# Mutational analysis of a nanobody designed against CheD

The target is the probable chemoreceptor glutamine deamidase CheD from Alicyclobacillus. The site considered here spans helices, adjoining loops and part of a strand, and mixes nonpolar with charged side chains.

Target sequence: MVDDEVEIRVGIAEGAILRGPGRLVTTGLGSCVGVVIYDAVGHVAGLAHVMLPESPSPDTKAPQKYADTAIDWLIREIVHAGGSPLRLRAKYAGGAQMFQGVKMETLRVGERNAEAVKKRLADRGIPVIGRDVGGHQGRTLWFDLPSCVLTVRTVRGDMRVL

Starting nanobody, numbered sequentially like the target: EVQLVESGGRLVRTGGSLRLSCAASGFTFRRSIMGWFRQAPGKEREVVAAIIDEDFGATHASFVKGRFTISRDNAKNTVYLQMNSLKPEDTAVYYCAARLMSAEDPDGENLYWGQGTQVTVSS

Modelled complex:
């Protein structure tokens, strides 16, 4: 039997593409960033759960793990699935600083991830329609087609719609 | 000021080939997404092809599958449409289009258009 609702869960350093009505979900976004790229008219979207800002190699076997390769992977997969480059838009959330009191020289991976996502989307000419980055709380997010709404929930229960 | 100037449209016989060019100025070309649209008489403007970068993100409408190829040259601020195996139904005005983020449109919600170039394919 075909389910009424398609729901695809995306784990850490993973990505997935959704075609047609349904939901992309990822949880456990501390310093990681959940990046959604979508074509609202084409009803195609992708979600990547990005852990690190920059890939050490353009040929990485885990492109979804790094902001730069994950964004290119999302674009490539959405275009392959019939999405139009001219209609692509993005939303993203995450990049929290999970531990307060960390010394200044400790890498702030969340901030670096959010900046890397922002930079790569700009380099690829993809408009950012909504973002919810930083802070000190973990996040869960889900993206719905065809509405193209990204919902962000913090561990304390705060909700935002992007 | 954003300017897109198409060239290369002309009369060509069925089965022929044609290369359209679009010269862009007034914006950061490398950060734009470029496309070609066409409009036949009495029809709505439709996307033919789009491209994100020289080696990335090219896509083509199904009705031109295998016959047309979009490309871009960032050094020359130019996007191209190579049109092969032309058919009478390809007769249209072809428009260059750009999507870019600017001070006036920071979210890139609008397309910028050229004036168009006429392609006519005779039977």
């Amino acid at each position: 039997m075909v389910d009424d609702e398609v729901e695809i869960r995306v784990g850490i350093a993973e990505g997935a593409i959704l075609r047609g009505p349904g939901r992309l979900v990822t949880t456990g976004l501390g310093s990681c960033v959940g990046v959604v790229i979508y074509d609202a008219v084409g009803h195609v979207a992708g979600l990547a759960h990005v852990m690190l800002p920059e890939s050490p190699s353009p040929d990485t076997k885990a492109p979804q793990k790094y902001a730069d390769t994950a964004i290119d992977w999302l674009i490539r997969e959405i275009v392959h699935a019939g999405g139009s480059p001219l209609r692509l838009r993005a939303k993203y959330a995450g990049g929290a600083q999970m531990f307060q009191g960390v010394k200044m020289e400790t890498l702030r991976v969340g901030e670096r991830n959010a900046e890397a996502v922002k930079k790569r989307l700009a380099d690829r000419g993809i408009p950012v329609i909504g973002r919810d980055v930083g802070g000190h709380q973990g996040r869960t997010l889900w993206f719905d087609l065809p509405s193209c709404v990204l919902t962000v929930r913090t561990v304390r229960g705060d909700m935002r719609v992007l | 000021e954003v300017q897109l100037v198409e060239s290369g449209g002309r009369l060509v016989r069925t089965g022929g080939s044609l290369r359209l060019s679009c010269a862009a100025s007034g914006f950061t070309f490398r950060r734009s997404i470029m496309g070609w649209f066409r409009q036949a008489p009495g029809k709505e403007r439709e996307v033919v092809a789009a491209i994100i970068d020289e080696d990335f993100g090219a896509t083509h409408a199904s009705f031109v599958k295998g016959r047309f190829t979009i490309s871009r040259d960032n050094a020359k601020n130019t996007v191209y449409l190579q049109m092969n195996s032309l058919k009478p139904e390809d007769t249209a005005v072809y428009y260059c289009a750009a999507r870019l983020m600017s001070a006036e449109d920071p979210d890139g919600e609008n397309l910028y258009w050229g004036q168009g170039t006429q392609v006519t394919v005779s039977s």

All structures and binding changes described here are computational predictions, not experimental observations.

1. The first mutant changes glycine 35 to threonine in CDR1 and isoleucine 52 to threonine in CDR2. The starting design has no reliable pose, so neither residue has assignable contacts. The pair is predicted to weaken binding. The mutant is also poorly placed, leaving the cause unknown.

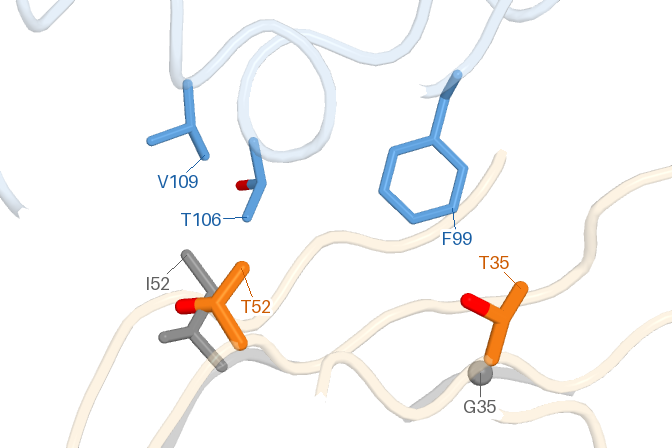
Gly35 and Ile52 to threonine near target Phe99, Thr106 and Val109, with the old binder laid onto the new pose (old side chains gray, new orange, target residues blue). Dashes in these pictures mark polar contacts in a single prediction; the discussion ignores those that don't recur across predictions.

2. Aspartate 107 to serine removes a CDR3 charge with no established partner. In the model, this mutant seems to bind less strongly than the working design, which is still the starting sequence. No dependable pose emerges to explain why.

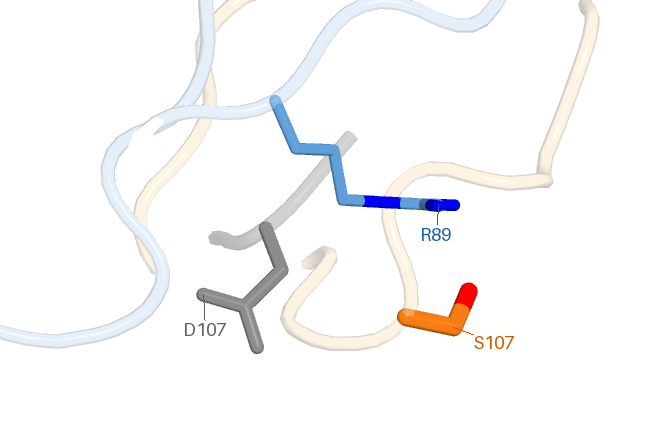
Asp107 to serine near target Arg89, with the old binder laid onto the new pose.

3. Isoleucine 52 to tyrosine and aspartate 53 to glutamine alter neighboring CDR2 residues whose contacts are undefined. Owing to these mutations, the modelled complex weakens. Its geometry remains uncertain, and the two effects cannot be separated.

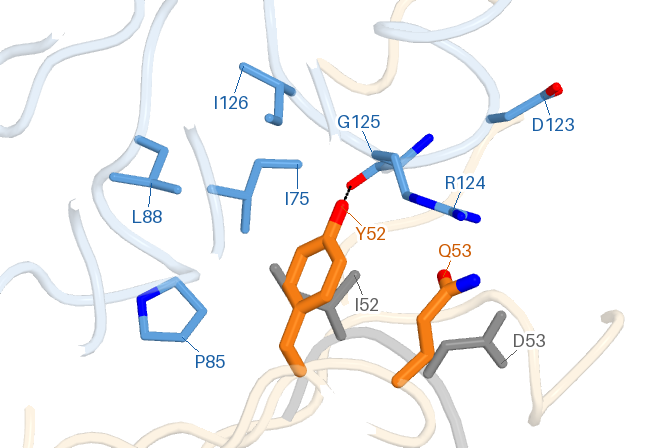
Ile52 to tyrosine and Asp53 to glutamine, with target Ile75, Pro85 and Arg124.

4. Arginine 30 to glutamate, phenylalanine 56 to isoleucine and methionine 101 to phenylalanine change one residue in each CDR, none with known contacts. With these swapped in, the nanobody ends up a weaker predicted binder, again without a settled position on CheD.

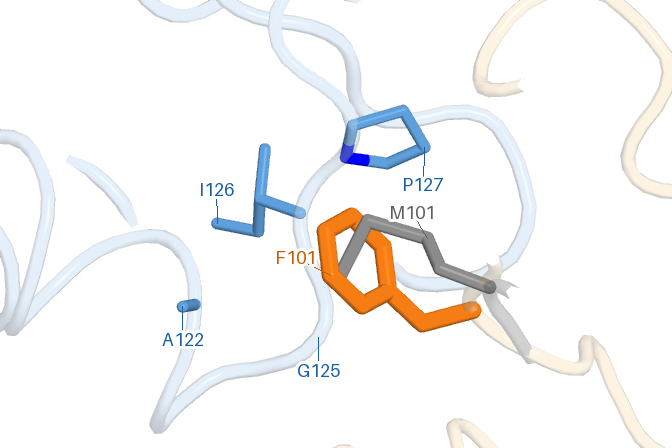
Met101 to phenylalanine, with target Ala122, Gly125, Ile126 and Pro127.

5. Arginine 31 to lysine in CDR1 accompanies aspartate 53 to tryptophan in CDR2, again with no prior contacts to compare. It would seem that the pair leaves predicted affinity far higher. A defined pose appears, in which Trp53 lies against target Asp72, Ile75, Arg76 and Arg124, and Lys31 forms a backbone hydrogen bond with target Arg124. The broad indole ring plausibly suits a surface formed by isoleucine and long arginine side chains. Both mutations enter the working design.

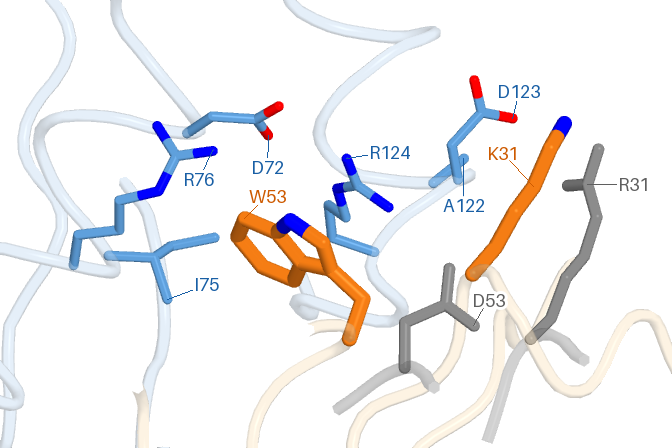
Asp53 to tryptophan and Arg31 to lysine, with target Asp72, Ile75, Arg76 and Arg124.

6. Tryptophan 53 to aspartate restores the original residue, removing the ring from target Asp72, Ile75, Arg76 and Arg124. With this applied, computed binding is greatly reduced. The defined pose disappears, so Lys31 alone cannot sustain it. A small carboxylate apparently cannot replace the ring's packing, even with target arginines nearby.

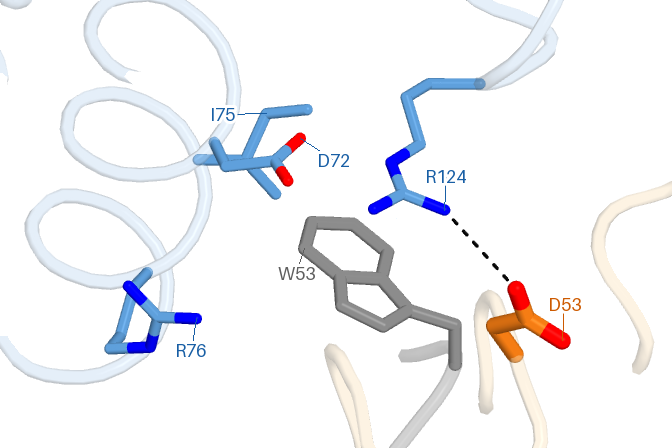
Trp53 to aspartate, with target Asp72, Ile75, Arg76 and Arg124.

7. This mutant combines isoleucine 52 to phenylalanine, glycine 57 to leucine and leucine 100 to threonine. In CDR2, Ile52 rests on target Pro85 and Gly57 grazes target Val79, while Leu100 in CDR3 just reaches target Gly125. The combination sharply weakens predicted binding. The pose becomes unreliable, perhaps because the larger CDR2 residues crowd the interface, although no mutation is isolated.

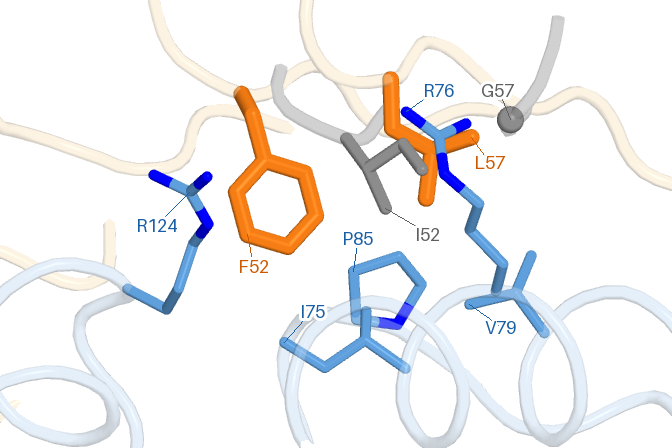
Ile52 to phenylalanine and Gly57 to leucine, with target Ile75, Val79 and Pro85.

8. Methionine 101 to valine shortens a CDR3 side chain that contacts target Ala122. The mutant is predicted to bind more strongly than the working design. Val101 keeps that contact and adds target Gly125 and Pro127, while binder Asp107 gains a salt bridge to target Arg131. A compact, branched residue may fit this target loop better than flexible methionine. Val101 is carried forward.

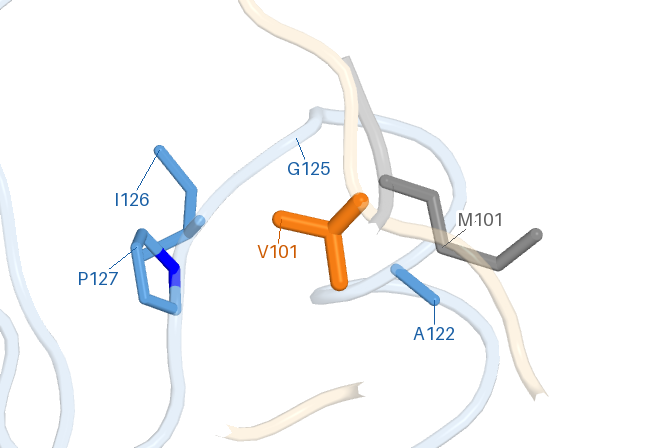
Met101 to valine, with target Ala122, Gly125, Ile126 and Pro127.

9. Serine 102 to aspartate adds a charge at a CDR3 position with no persistent target contact. Owing to this mutation, the modelled complex weakens greatly. The nanobody can no longer be placed reliably. Direct contacts do not explain this, though the charge might disturb the loop.

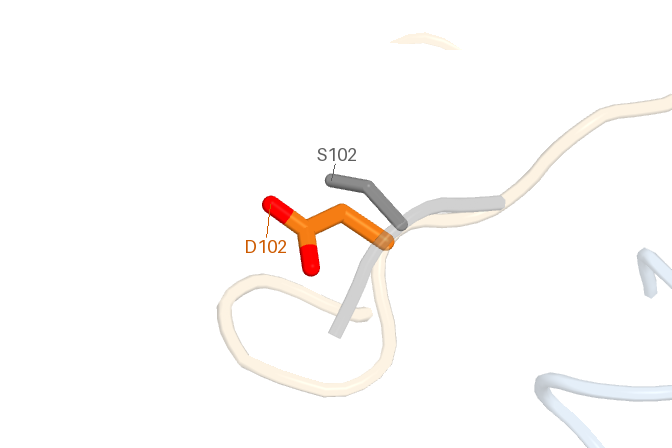
Ser102 to aspartate, with no target residue close enough to draw.

10. Phenylalanine 56 to leucine replaces a CDR2 ring that does not consistently touch CheD. With leucine swapped in, the nanobody ends up a much weaker predicted binder. Its pose is uncertain, and no lost contact at this position accounts for the change.

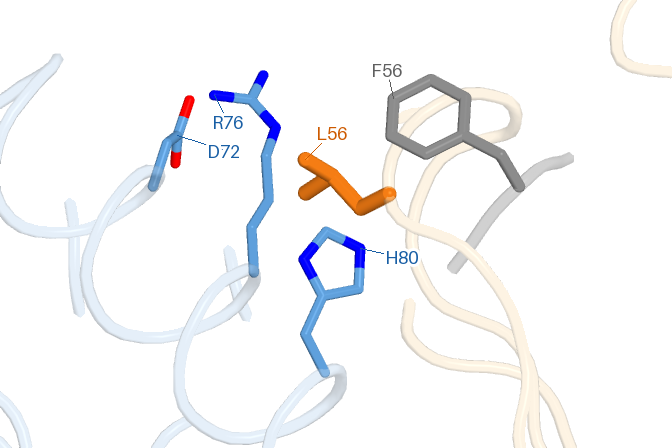
Phe56 to leucine near target Asp72, Arg76 and His80, with the mutant laid onto the earlier pose.

11. Lysine 31 to aspartate, tryptophan 53 to glycine and aspartate 107 to isoleucine come together. Lys31 has its backbone hydrogen bond to target Arg124 but lies near the like-charged target Lys119. Trp53 covers the patch around target Ile75, and Asp107 pairs with target Arg131. The set appears to leave predicted affinity far lower. A pose survives, with Asp31 forming a salt bridge to target Arg124 and new packing by binder Ile33, Ile52 and Phe56. However, Gly53 makes no lasting contact, Ile107 only skims the target, and binder Glu54 loses its salt bridge to target Arg76. Loss of the indole probably outweighs the gains, consistent with mutant 6.

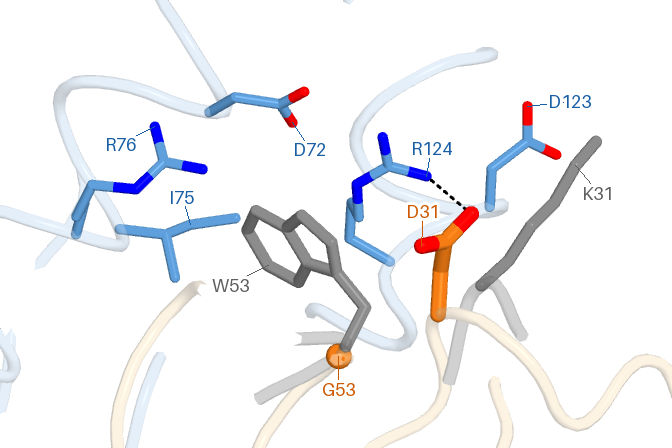
Lys31 to aspartate and Trp53 to glycine, with target Ile75, Arg76, Asp123 and Arg124.

12. Serine 32 to alanine removes a CDR1 hydroxyl that has no regular target partner. With this applied, binding is expected to be greatly reduced. No clear pose remains. Target contacts offer no explanation, but the hydroxyl may help shape CDR1.

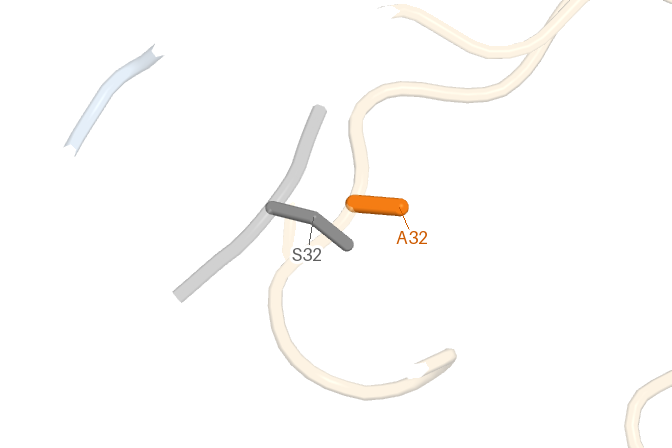
Ser32 to alanine, with no target residue close enough to draw.

13. Isoleucine 33 to leucine changes the branching of a CDR1 residue seated against target Pro85. The mutation markedly weakens predicted binding. The pose is no longer well defined, suggesting that side-chain shape matters here beyond size and hydrophobicity.

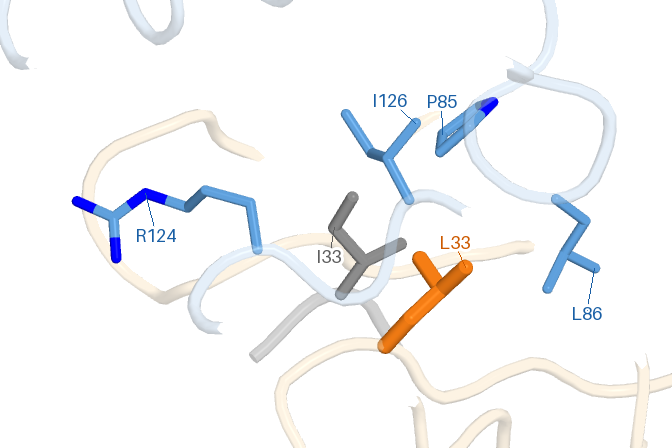
Ile33 to leucine, with target Pro85, Leu86, Arg124 and Ile126.

14. Tryptophan 53 to glutamate places an acid where the ring meets target Asp72, Ile75, Arg76 and Arg124. In the model, this mutant seems to bind far less strongly than the working design. As with aspartate, the pose is lost, so the extra reach toward the arginines apparently does not replace broad packing.

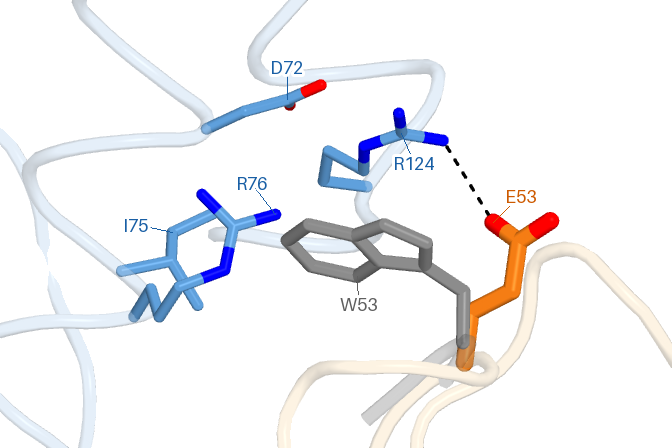
Trp53 to glutamate, with target Asp72, Ile75, Arg76 and Arg124.

15. Phenylalanine 56 to asparagine joins two CDR3 mutations, glutamate 109 to leucine and leucine 111 to methionine. Phe56 has no stable contact, Glu109 forms a salt bridge with target Arg89 and rests on target Pro127, and Leu111 brushes target Leu86. Owing to the three mutations, the modelled complex strengthens. Met111 and binder Ile33 now sit against target Leu86, and binder Lys31 against target Asp123. Asn56 remains unengaged, and Leu109 lightly touches target Pro127 and Ile129. Binder Arg99 loses contacts with target Leu86 and Leu88 and lies near the like-charged target Arg89. Better coverage of Leu86 may offset these costs and the lost salt bridge, but credit cannot be divided. All three are retained.

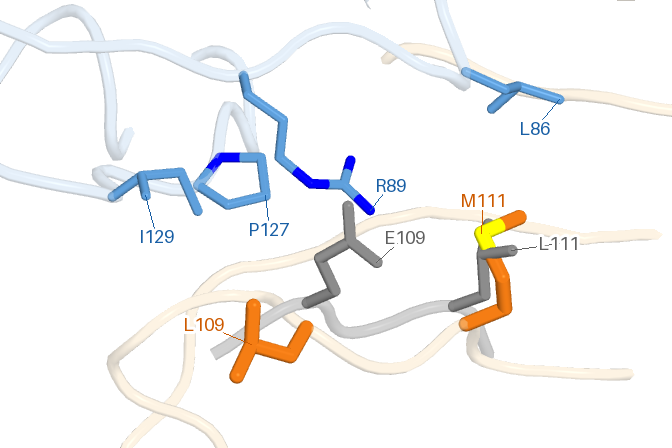
Glu109 to leucine and Leu111 to methionine, with target Leu86, Arg89, Pro127 and Ile129.

16. Isoleucine 33 to valine, asparagine 56 to leucine and aspartate 107 to serine are combined. Ile33 contacts target Pro85 and Leu86, Asn56 has no steady partner, and Asp107 now only grazes target Pro127 and Val128. It would seem that these mutations leave computed affinity lower. Val33 adds target Gly125, Leu56 meets target Asp72, Ile75 and Arg76, and Ser107 remains peripheral. Meanwhile, binder Trp53 loses target Asp72, and binder Lys31 loses its hydrogen bond to target Arg124. Leu56 may compete with Trp53 for the same surface, although this mutant does not isolate that effect.

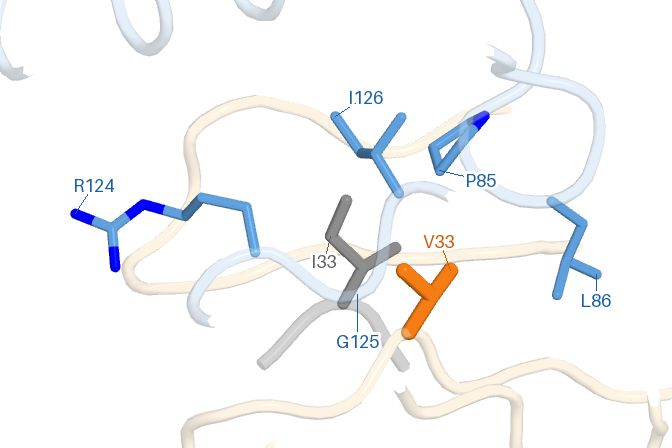
Ile33 to valine, with target Pro85, Leu86 and Gly125.

17. Glycine 108 to isoleucine adds a branched side chain where CDR3 lightly touches target Pro127. With it swapped in, the nanobody ends up a stronger predicted binder. Ile108 itself has no persistent target contact, but binder Arg99 gains a hydrogen bond to the backbone of target Gly125, binder Leu109 settles against that same glycine, and binder Asp107 forms a salt bridge with target Lys118. Binder Lys31 loses both its salt bridge to target Asp123 and its proximity to target Lys119. The benefit is probably indirect, with isoleucine restricting the loop to a favorable shape. The mutation is kept.

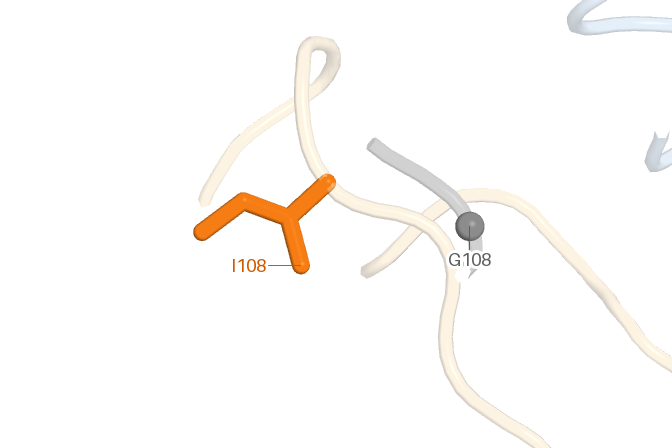
Gly108 to isoleucine, with the old binder laid onto the new pose and no target residue close enough to draw.

18. Lysine 31 to tyrosine, tryptophan 53 to aspartate and alanine 103 to glycine span the three CDRs. Lys31 has a backbone hydrogen bond to target Arg124, Trp53 covers target Asp72, Ile75, Arg76 and Arg124, and Ala103 has no regular contact. With these applied, predicted binding is greatly reduced. No reliable pose remains. Losing Trp53 is a likely cause, given mutant 6, though the other mutations may contribute.

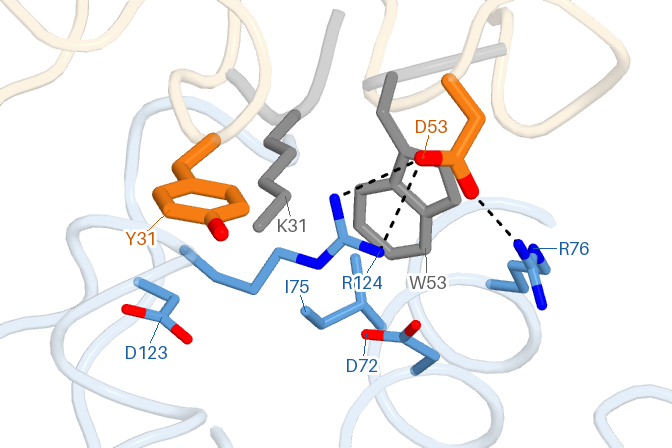
Trp53 to aspartate and Lys31 to tyrosine, with target Asp72, Ile75, Arg76 and Arg124.

The best design is mutant 17, which is predicted to bind far more strongly than the starting nanobody. It carries Lys31, Trp53, Asn56, Val101, Ile108, Leu109 and Met111.

Final sequence: EVQLVESGGRLVRTGGSLRLSCAASGFTFRKSIMGWFRQAPGKEREVVAAIIWEDNGATHASFVKGRFTISRDNAKNTVYLQMNSLKPEDTAVYYCAARLVSAEDPDILNMYWGQGTQVTVSS

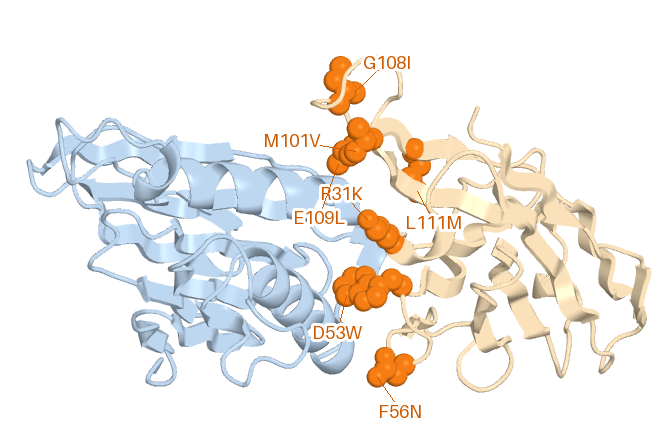
The whole final complex, with the target pale blue, the binder pale orange and side chains that differ from the start as orange spheres.

The predictions favor, above all, a broad aromatic residue, tryptophan, at binder position 53, covering target Asp72, Ile75, Arg76 and Arg124. A nonpolar patch at target Pro85 and Leu86 is met by binder Ile33, Phe37, Ala50, Ile52 and Thr59. In CDR3, compact Val101 suits target Ala122, Leu109 lies along target Gly125 to Pro127, and isoleucine is preferred to glycine at position 108.

Polar contacts complete the modelled interface. Binder Glu54 and Asp107 form salt bridges with target Arg76 and Lys118, respectively. Hydrogen bonds involving the backbone link binder Lys31 to target Arg124, binder Asn56 to target His80, and binder Arg99 to target Leu86 and Gly125.

The predictions disfavor acids at binder positions 53 and 102, leucine at 33 or 56, and alanine at 32. Conservative mutations and residues without direct target contacts therefore deserve care, since either can substantially change predicted binding at this site.